# Shaping a minibinder for TerB

The target is the tellurite resistance protein TerB from Dokdonia.

Target sequence: MPVRTKTLLYQNLGKLFYAIAASDTIIQDQEFEALQQCVQKYWKDYNDLNQVFEEEYTQVIEAVFEGVEAFELSAEEMFQDFISYKREHPQLFTNVLNTLIMATAKTIAYAFENVNTSEQKFLTQLENELSIIS

Starting binder: DEEIEEIIERLFAEAISLLAIIVNRIRDRRRRRRRDSSSRRRSRRRDRIEGVILYLLLLLLNFALESPDDDSIDILEALIDFLRALAA

Computed backbone of the complex, before any changes:
Amino acid sequence: MPVRTKTLLYQNLGKLFYAIAASDTIIQDQEFEALQQCVQKYWKDYNDLNQVFEEEYTQVIEAVFEGVEAFELSAEEMFQDFISYKREHPQLFTNVLNTLIMATAKTIAYAFENVNTSEQKFLTQLENELSIIS
Amino acid sequence: DEEIEEIIERLFAEAISLLAIIVNRIRDRRRRRRRDSSSRRRSRRRDRIEGVILYLLLLLLNFALESPDDDSIDILEALIDFLRALAA
Repeated sequence: MPVRTKTLLYQNLGKLFYAIAASDTIIQDQEFEALQQCVQKYWKDYNDLNQVFEEEYTQVIEAVFEGVEAFELSAEEMFQDFISYKREHPQLFTNVLNTLIMATAKTIAYAFENVNTSEQKFLTQLENELSIIS
Repeated sequence: DEEIEEIIERLFAEAISLLAIIVNRIRDRRRRRRRDSSSRRRSRRRDRIEGVILYLLLLLLNFALESPDDDSIDILEALIDFLRALAA
């Protein structure tokens, strides 16, 4: 996968995970920590299976999350940016990648004691979108 | 041109590495802030300023990715110089 394609994919994943974390509340440190643990554990293994491990690229997810959070950008707009990216590049969203994305989104959402209505709505929309076979 | 593509790949790797340093610095300050409440106000403002700069630089990075040419190289080099100053 070209460097530019991989970078853009991880940037859009950062927007998605930000949207889940920021859906209707101030982002909690537990949500960012959940993202970091998923990145270090599951996404590292994904990169290894694709014969490329470049820790800096998985860090792009975290950098986008921090940058978008600092601007307090709309969770809805960031979610839609991700959906648009996925629809423009469906060939990148394999079953393995979609499973990782969904697991990470749920881990972030459940970092709270309860999943709120906004998070549930995003999770449902995400699951439907990632079930579309390209 | 393959030579241009190699240069761009090298510059991207350096830019991403510098971004990782800045992100980790922000997170380390946030962890210390939870343990030491006396310095929370100044640390929050610095974290916010660094986050804003990160986002603007990510937008520039995206712009450089759209068309890999000599202009992209100039943008990436400027971005890296700025990131080095932030990471220092």

Every structure and outcome here is a computed prediction, and nothing has been measured.

## The two contact helices

What happens when the binder has threonine in place of Arg48 and isoleucine in place of Val52, both on helix 2?

Result: a predicted loss, so the starting design remains the reference. The mutant cannot be placed reliably on the target. Arg48 pairs with target Glu72 and hydrogen-bonds to the backbone of target Ala70, links that short, neutral threonine probably cannot keep.

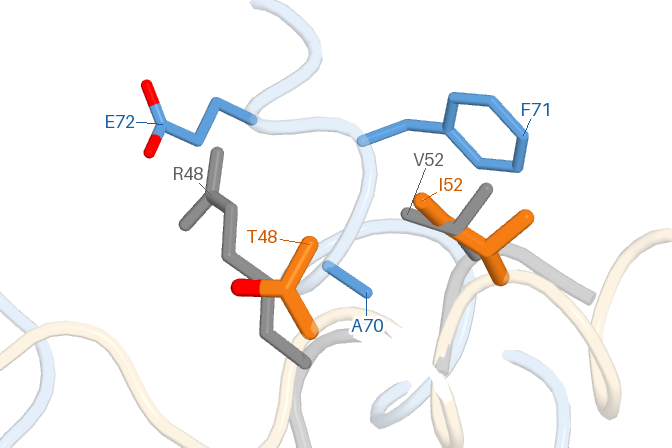
Mutations at binder positions 48 and 52 near target Ala70, Phe71 and Glu72, with old side chains gray, new ones orange and target residues blue. Dashes in these pictures mark polar contacts in a single prediction; the description keeps to bonds found in a majority of the models.

What about lysine in place of Arg27, on helix 1, with leucine in place of Arg48?

Result: this mutant is predicted to bind worse. Its position is also uncertain. Arg27 originally lies against target Phe32, and leucine cannot supply Arg48's polar bonds, so either mutation could matter.

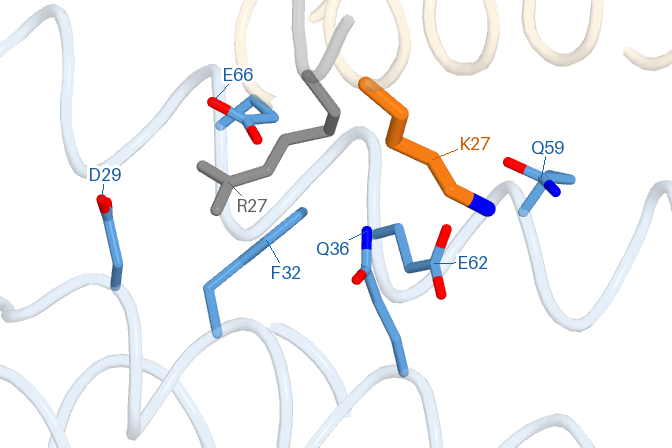
Lysine in place of Arg27, near target Phe32, Glu62 and Glu66.

How does helix 1 take tyrosine in place of Phe12 and phenylalanine in place of Ile26?

Result: a large predicted gain, and a new reference. Phe12 touches only target Val3, whereas Tyr12 also reaches target Arg4 and Thr7, a partly polar patch that plausibly suits a hydroxyl-bearing ring. Position 26 loses contact with target Glu66, while binder Asn24 gains a hydrogen bond to target Gln59. Neither mutation can be credited alone.

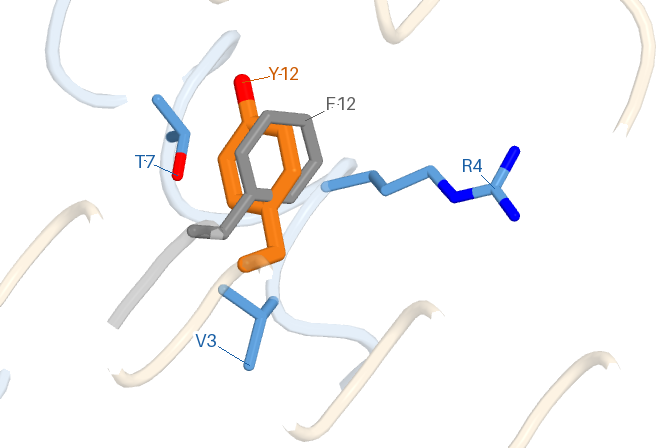
Tyrosine in place of Phe12, beside target Val3, Arg4 and Thr7.

What follows from glutamate in place of Ser17, with lysine in place of both Arg44 and Val52?

Result: the set is expected to enhance affinity and is carried forward. Lys52 touches target Ala70 as well as Phe71, probably through its long hydrocarbon stem, and binder Leu56 joins it on that ring. Position 44 makes no lasting contact. Glu17 trades a hydrogen bond with target Glu56 for neighboring negative charges, a likely cost that the rest may outweigh.

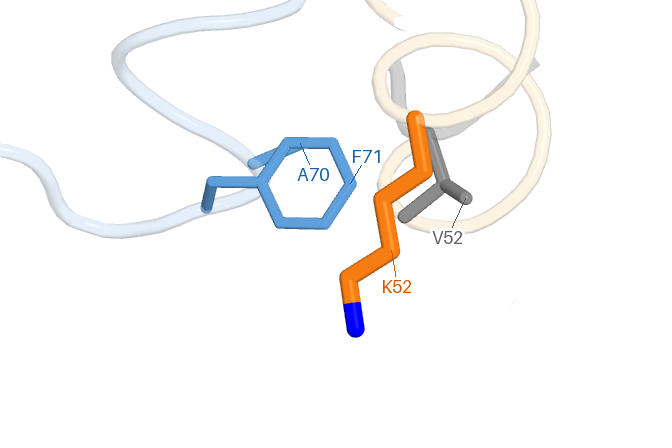
Lysine in place of Val52, beside target Ala70 and Phe71.

What do glutamine in place of Asn24 and methionine in place of Leu65 do?

Result: they are expected to reduce affinity sharply. The longer amide loses the hydrogen bond to target Gln59, and Met65, on helix 2, keeps target Arg4 but lets go of target Leu8. Similar chemistry appears insufficient when the shape differs.

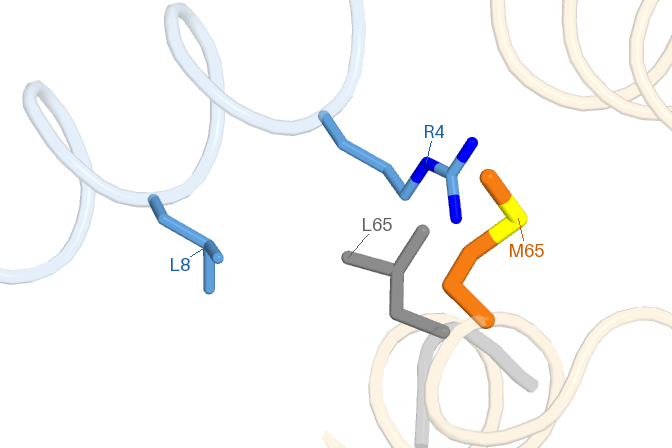
Methionine in place of Leu65, near target Arg4 and Leu8.

## The middle of helix 1 and its neighbors

How does the binder fare with lysine in place of Ile16 and histidine in place of Glu17?

Result: a large predicted loss. No dependable complex emerges. Ile16 rests on target Thr7, and a charge may be hard to accommodate there, though histidine could contribute too.

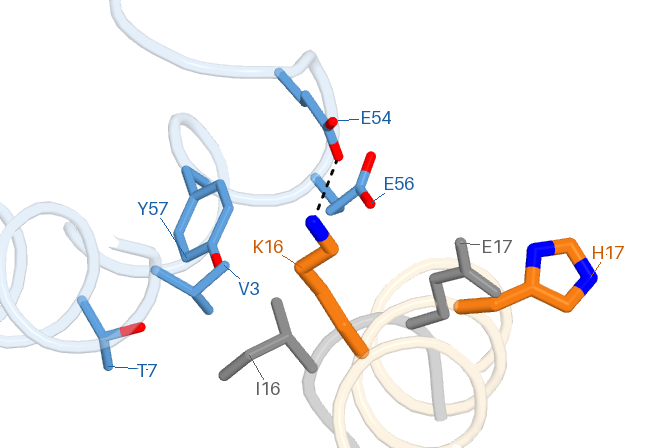
Mutations at binder positions 16 and 17, near target Thr7, Glu56 and Tyr57.

What comes of isoleucine in place of Ala20, histidine in place of Val23 and glutamate in place of Asp74?

Result: predicted binding is about unchanged, and the reference stays. Position 20 shifts from target Gln59 to target Glu56 and Tyr57, while His23 hydrogen-bonds to target Gln59 and Glu66. Binder Arg30 loses its salt bridge to target Glu62, perhaps offsetting those bonds. Position 74, on helix 3, has no stable target partner.

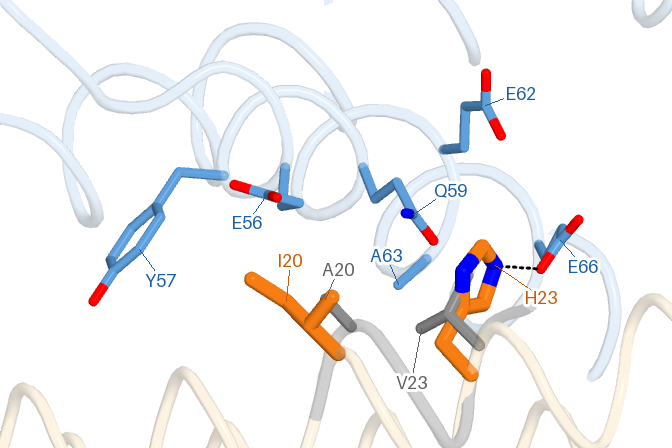
Mutations at binder positions 20 and 23, near target Tyr57, Gln59 and Glu66.

And if isoleucine in place of Ala20 comes with aspartate in place of Asn62?

Result: this mutant is expected to be a much weaker binder. Ile20 finds the same partners as before, and Asp62 keeps the hydrogen bond to target Gln11. The new charge on helix 2 is a suspect, but the previous mutant may also have masked a cost of Ile20.

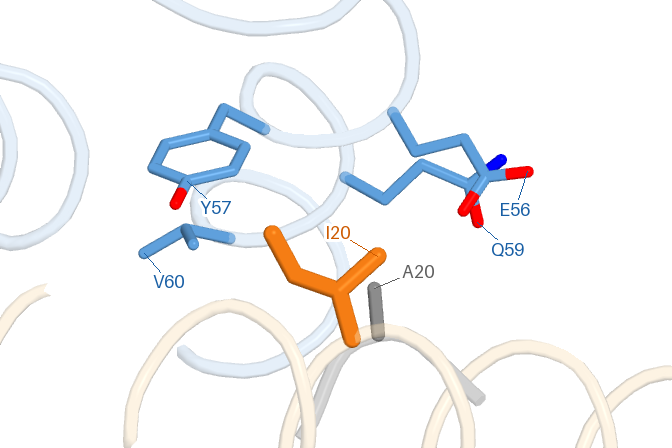
Isoleucine in place of Ala20, near target Glu56, Tyr57 and Gln59.

What about valine in place of Ala13 and isoleucine in place of Leu65?

Result: the calculation strongly disfavors the pair. Ala13 sits against target Val3, whereas Val13 only grazes target Tyr57. Like methionine, Ile65 misses target Leu8, and binder Glu9 loses its hydrogen bond to the target backbone. Branching close to the binder's backbone may fit poorly here.

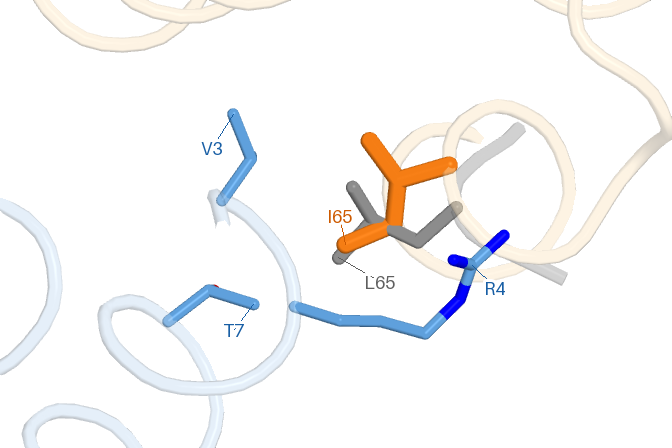
Isoleucine in place of Leu65 near target Val3, Arg4 and Thr7, with the old binder overlaid on the new pose.

What is the effect of proline in place of Ala20 and lysine in place of Arg30?

Result: the mutant is predicted to bind far worse. Pro20 only brushes target Glu56 and Gln59 and, lacking an amide hydrogen, may distort the helix. Lys30 keeps neither of arginine's salt bridges to target Glu62 and Glu66.

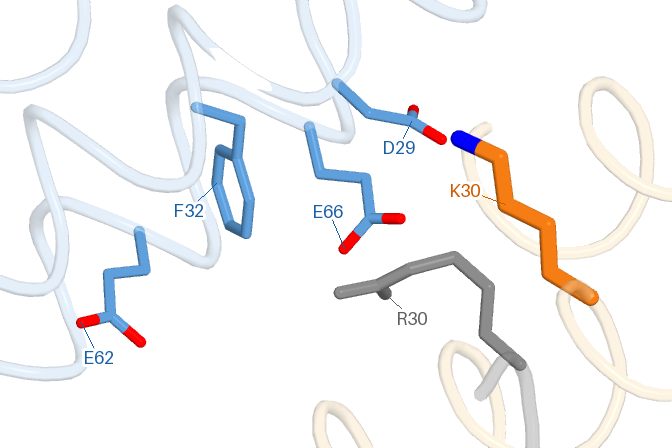
Lysine in place of Arg30, near target Glu62 and Glu66.

Suppose we put valine in place of Ala13, arginine in place of Ile16 and histidine in place of Ala20?

Result: a large predicted loss. The original residues meet target Val3, Thr7 and Gln59, respectively. Enlarging them all may crowd this face, but the modelled complex is too uncertain to tell.

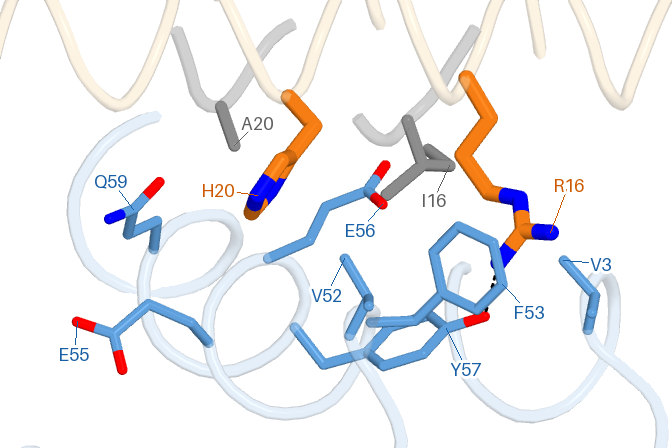
Mutations at binder positions 16 and 20, near target Glu56, Tyr57 and Gln59.

## The target's acidic patch and Phe71

What happens with aspartate in place of Glu17 and glutamate in place of Arg27?

Result: the pair is expected to reduce affinity greatly. In the reference, Arg27 forms a salt bridge with target Glu62. Glu27 hydrogen-bonds to target Gln36 but sits near target Glu62 and Glu66, which probably repel it. Asp17 still leaves a negative charge beside target Glu56.

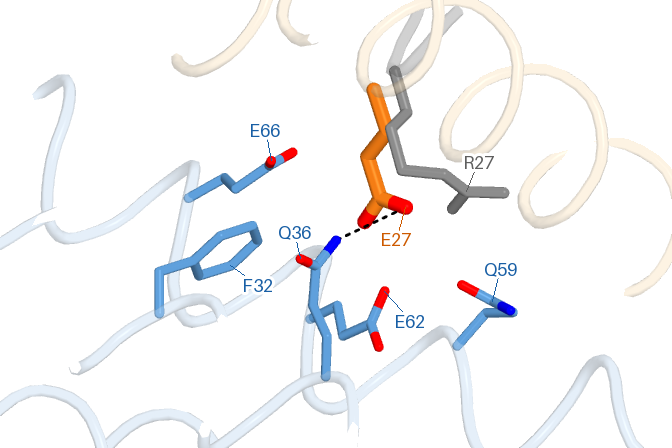
Glutamate in place of Arg27, near target Gln36, Glu62 and Glu66.

How does helix 2 respond to valine in place of Lys52 and histidine in place of Leu56?

Result: a much weaker binder is expected. Both positions still touch target Phe71, but Val52 gives up target Ala70, and binder Tyr55 loses target Leu73. Polar histidine may also cover the phenyl ring less well than leucine.

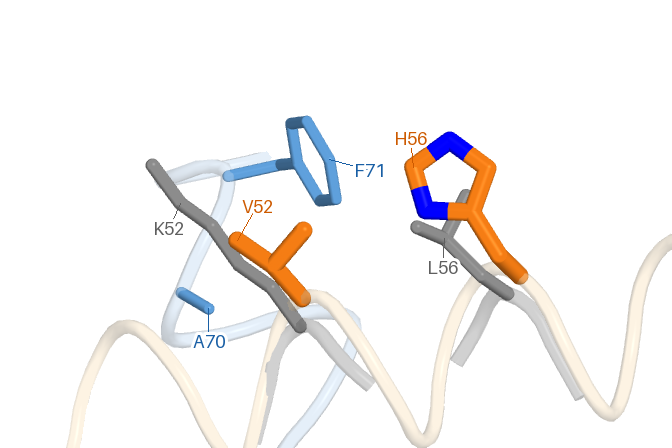
Mutations at binder positions 52 and 56, beside target Ala70 and Phe71.

What of leucine in place of Ala13 and glutamine in place of Arg27?

Result: this mutant is strongly disfavored by the calculation. Gln27 reduces the salt bridge with target Glu62 to a hydrogen bond. Leu13 hardly meets target Val3, and binder Glu9 loses its pairing with target Arg4, suggesting that extra bulk disturbs this end.

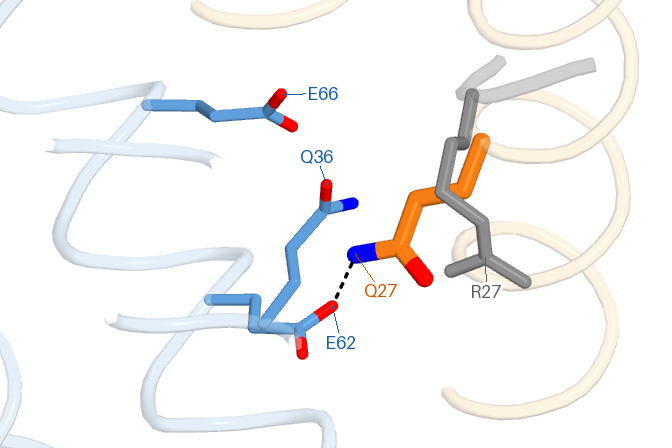
Glutamine in place of Arg27, near target Gln36, Glu62 and Glu66.

Where do aspartate in place of Glu9, tyrosine in place of Arg27 and lysine in place of Arg30 lead?

Result: to a large predicted loss. The shorter Asp9 still pairs with target Arg4 but loses target Pro2 and Val3. Tyr27 lies against target Phe32, and Lys30 pairs with target Glu66, yet neither keeps a salt bridge to target Glu62. The new aromatic packing seems not to compensate.

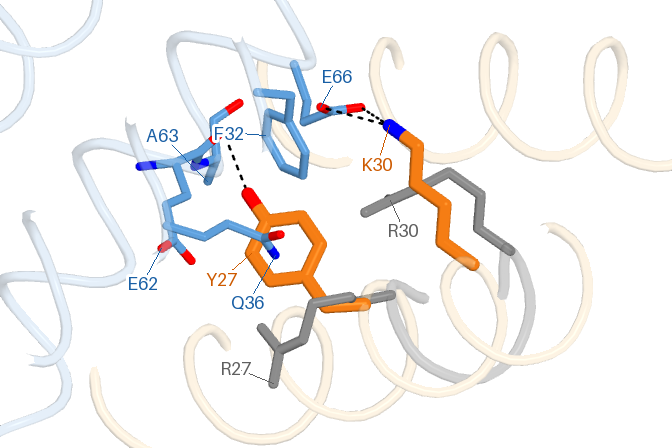
Mutations at binder positions 27 and 30, near target Phe32, Glu62 and Glu66.

What changes with glycine in place of Ala20 and phenylalanine in place of Tyr55?

Result: binding is predicted to be far worse. Phe55 retains tyrosine's contacts with target Gly67, Val68, Phe71 and Leu73, while Gly20 scarcely reaches target Gln59. Salt bridges along helix 1 also disappear, so flexible glycine may loosen it, although the missing hydroxyl could matter too.

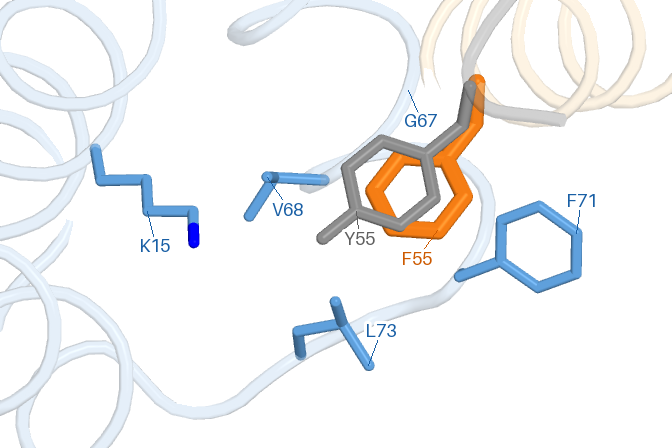
Phenylalanine in place of Tyr55, beside target Gly67, Val68, Phe71 and Leu73.

## The rim and center of the interface

How about glutamate in place of Arg31, lysine in place of Arg34 and glycine in place of Arg40?

Result: a predicted loss. Lys34 preserves the salt bridge to target Asp29 with less packing, Glu31 loses a glancing contact with target Glu33, and position 40 has no lasting partner. Reduced positive charge near these acids may be the cost.

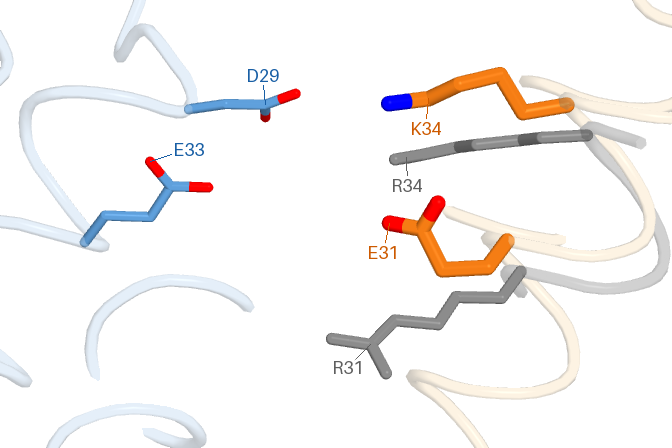
Mutations at binder positions 31 and 34, near target Asp29 and Glu33.

And alanine in place of Leu19, together with glycine in place of Arg40?

Result: the calculation favors this mutant, which becomes the reference. Neither position holds the target before or after, so direct contacts do not explain it. The helices may settle differently, since binder Tyr12 gains a hydrogen bond to target Thr7, and binder Val23 and Phe26 meet target Ala63 and Glu66, respectively.

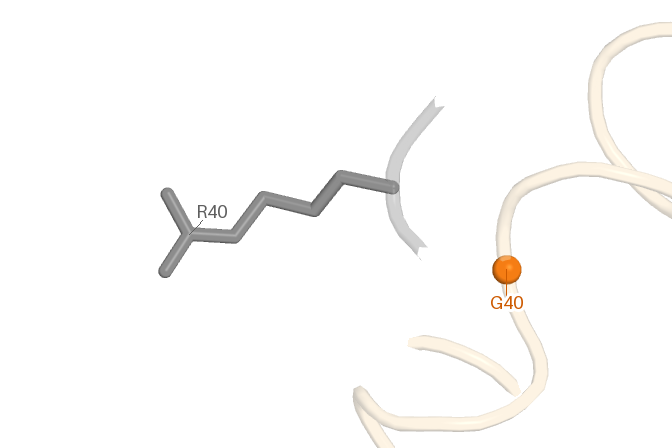
Glycine in place of Arg40, with the old binder overlaid on the new pose and no target residue close enough to draw.

What happens with tyrosine in place of Ile16, histidine in place of Asp47 and methionine in place of Tyr55?

Result: the mutant is predicted to bind much worse. It has no trustworthy placement. In the reference, Ile16 nestles among target Thr7, Glu56, Tyr57 and Val60, and Tyr55 covers target Val64, Gly67, Val68 and Phe71. Reshaping both probably outweighs any relief from removing Asp47's charge near target Glu66.

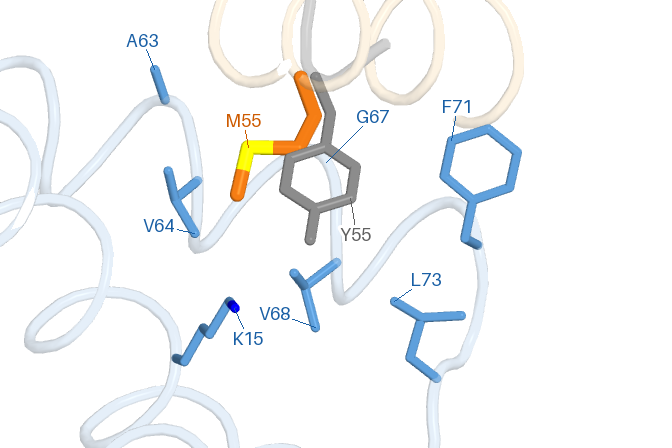
Methionine in place of Tyr55 near target Val64, Val68 and Phe71, with the mutant overlaid on the earlier pose.

## The interface as a whole

The best design carries Tyr12, Glu17, Ala19, Phe26, Gly40, Lys44 and Lys52. It is predicted to bind far better than the start, with a confidently modelled interface.

Final binder: DEEIEEIIERLYAEAIELAAIIVNRFRDRRRRRRRDSSSGRRSKRRDRIEGKILYLLLLLLNFALESPDDDSIDILEALIDFLRALAA

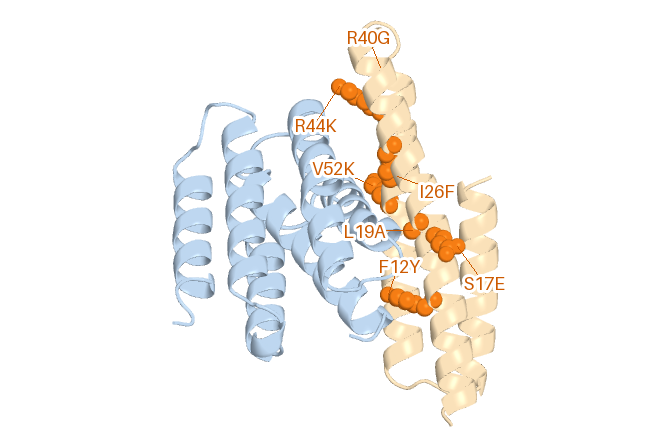
The final complex, with the target pale blue, the binder pale orange and side chains that differ from the start as orange spheres.

Because the mutations come in groups, preferences at single positions are inferences. On helix 1, the predictions favor Glu9 and Tyr12 against target Val3 and Arg4, hydrophobic Ile16, small alanines at 13 and 20, and Asn24 bonded to target Gln59. Arginines at 27, 30 and 34 complement the target's acidic patch.

On helix 2, they favor Arg48 beside target Glu72, with long Lys52, aromatic Tyr55 and nonpolar Leu56 around target Phe71. Neutral Asn62 faces target Gln11, and Leu65 rests on target Arg4.

The predictions argue against extra bulk at binder position 13, positive charge at 16, proline or glycine at 20, negative charge at 27 or 62, and giving up the arginines that face the target's acids.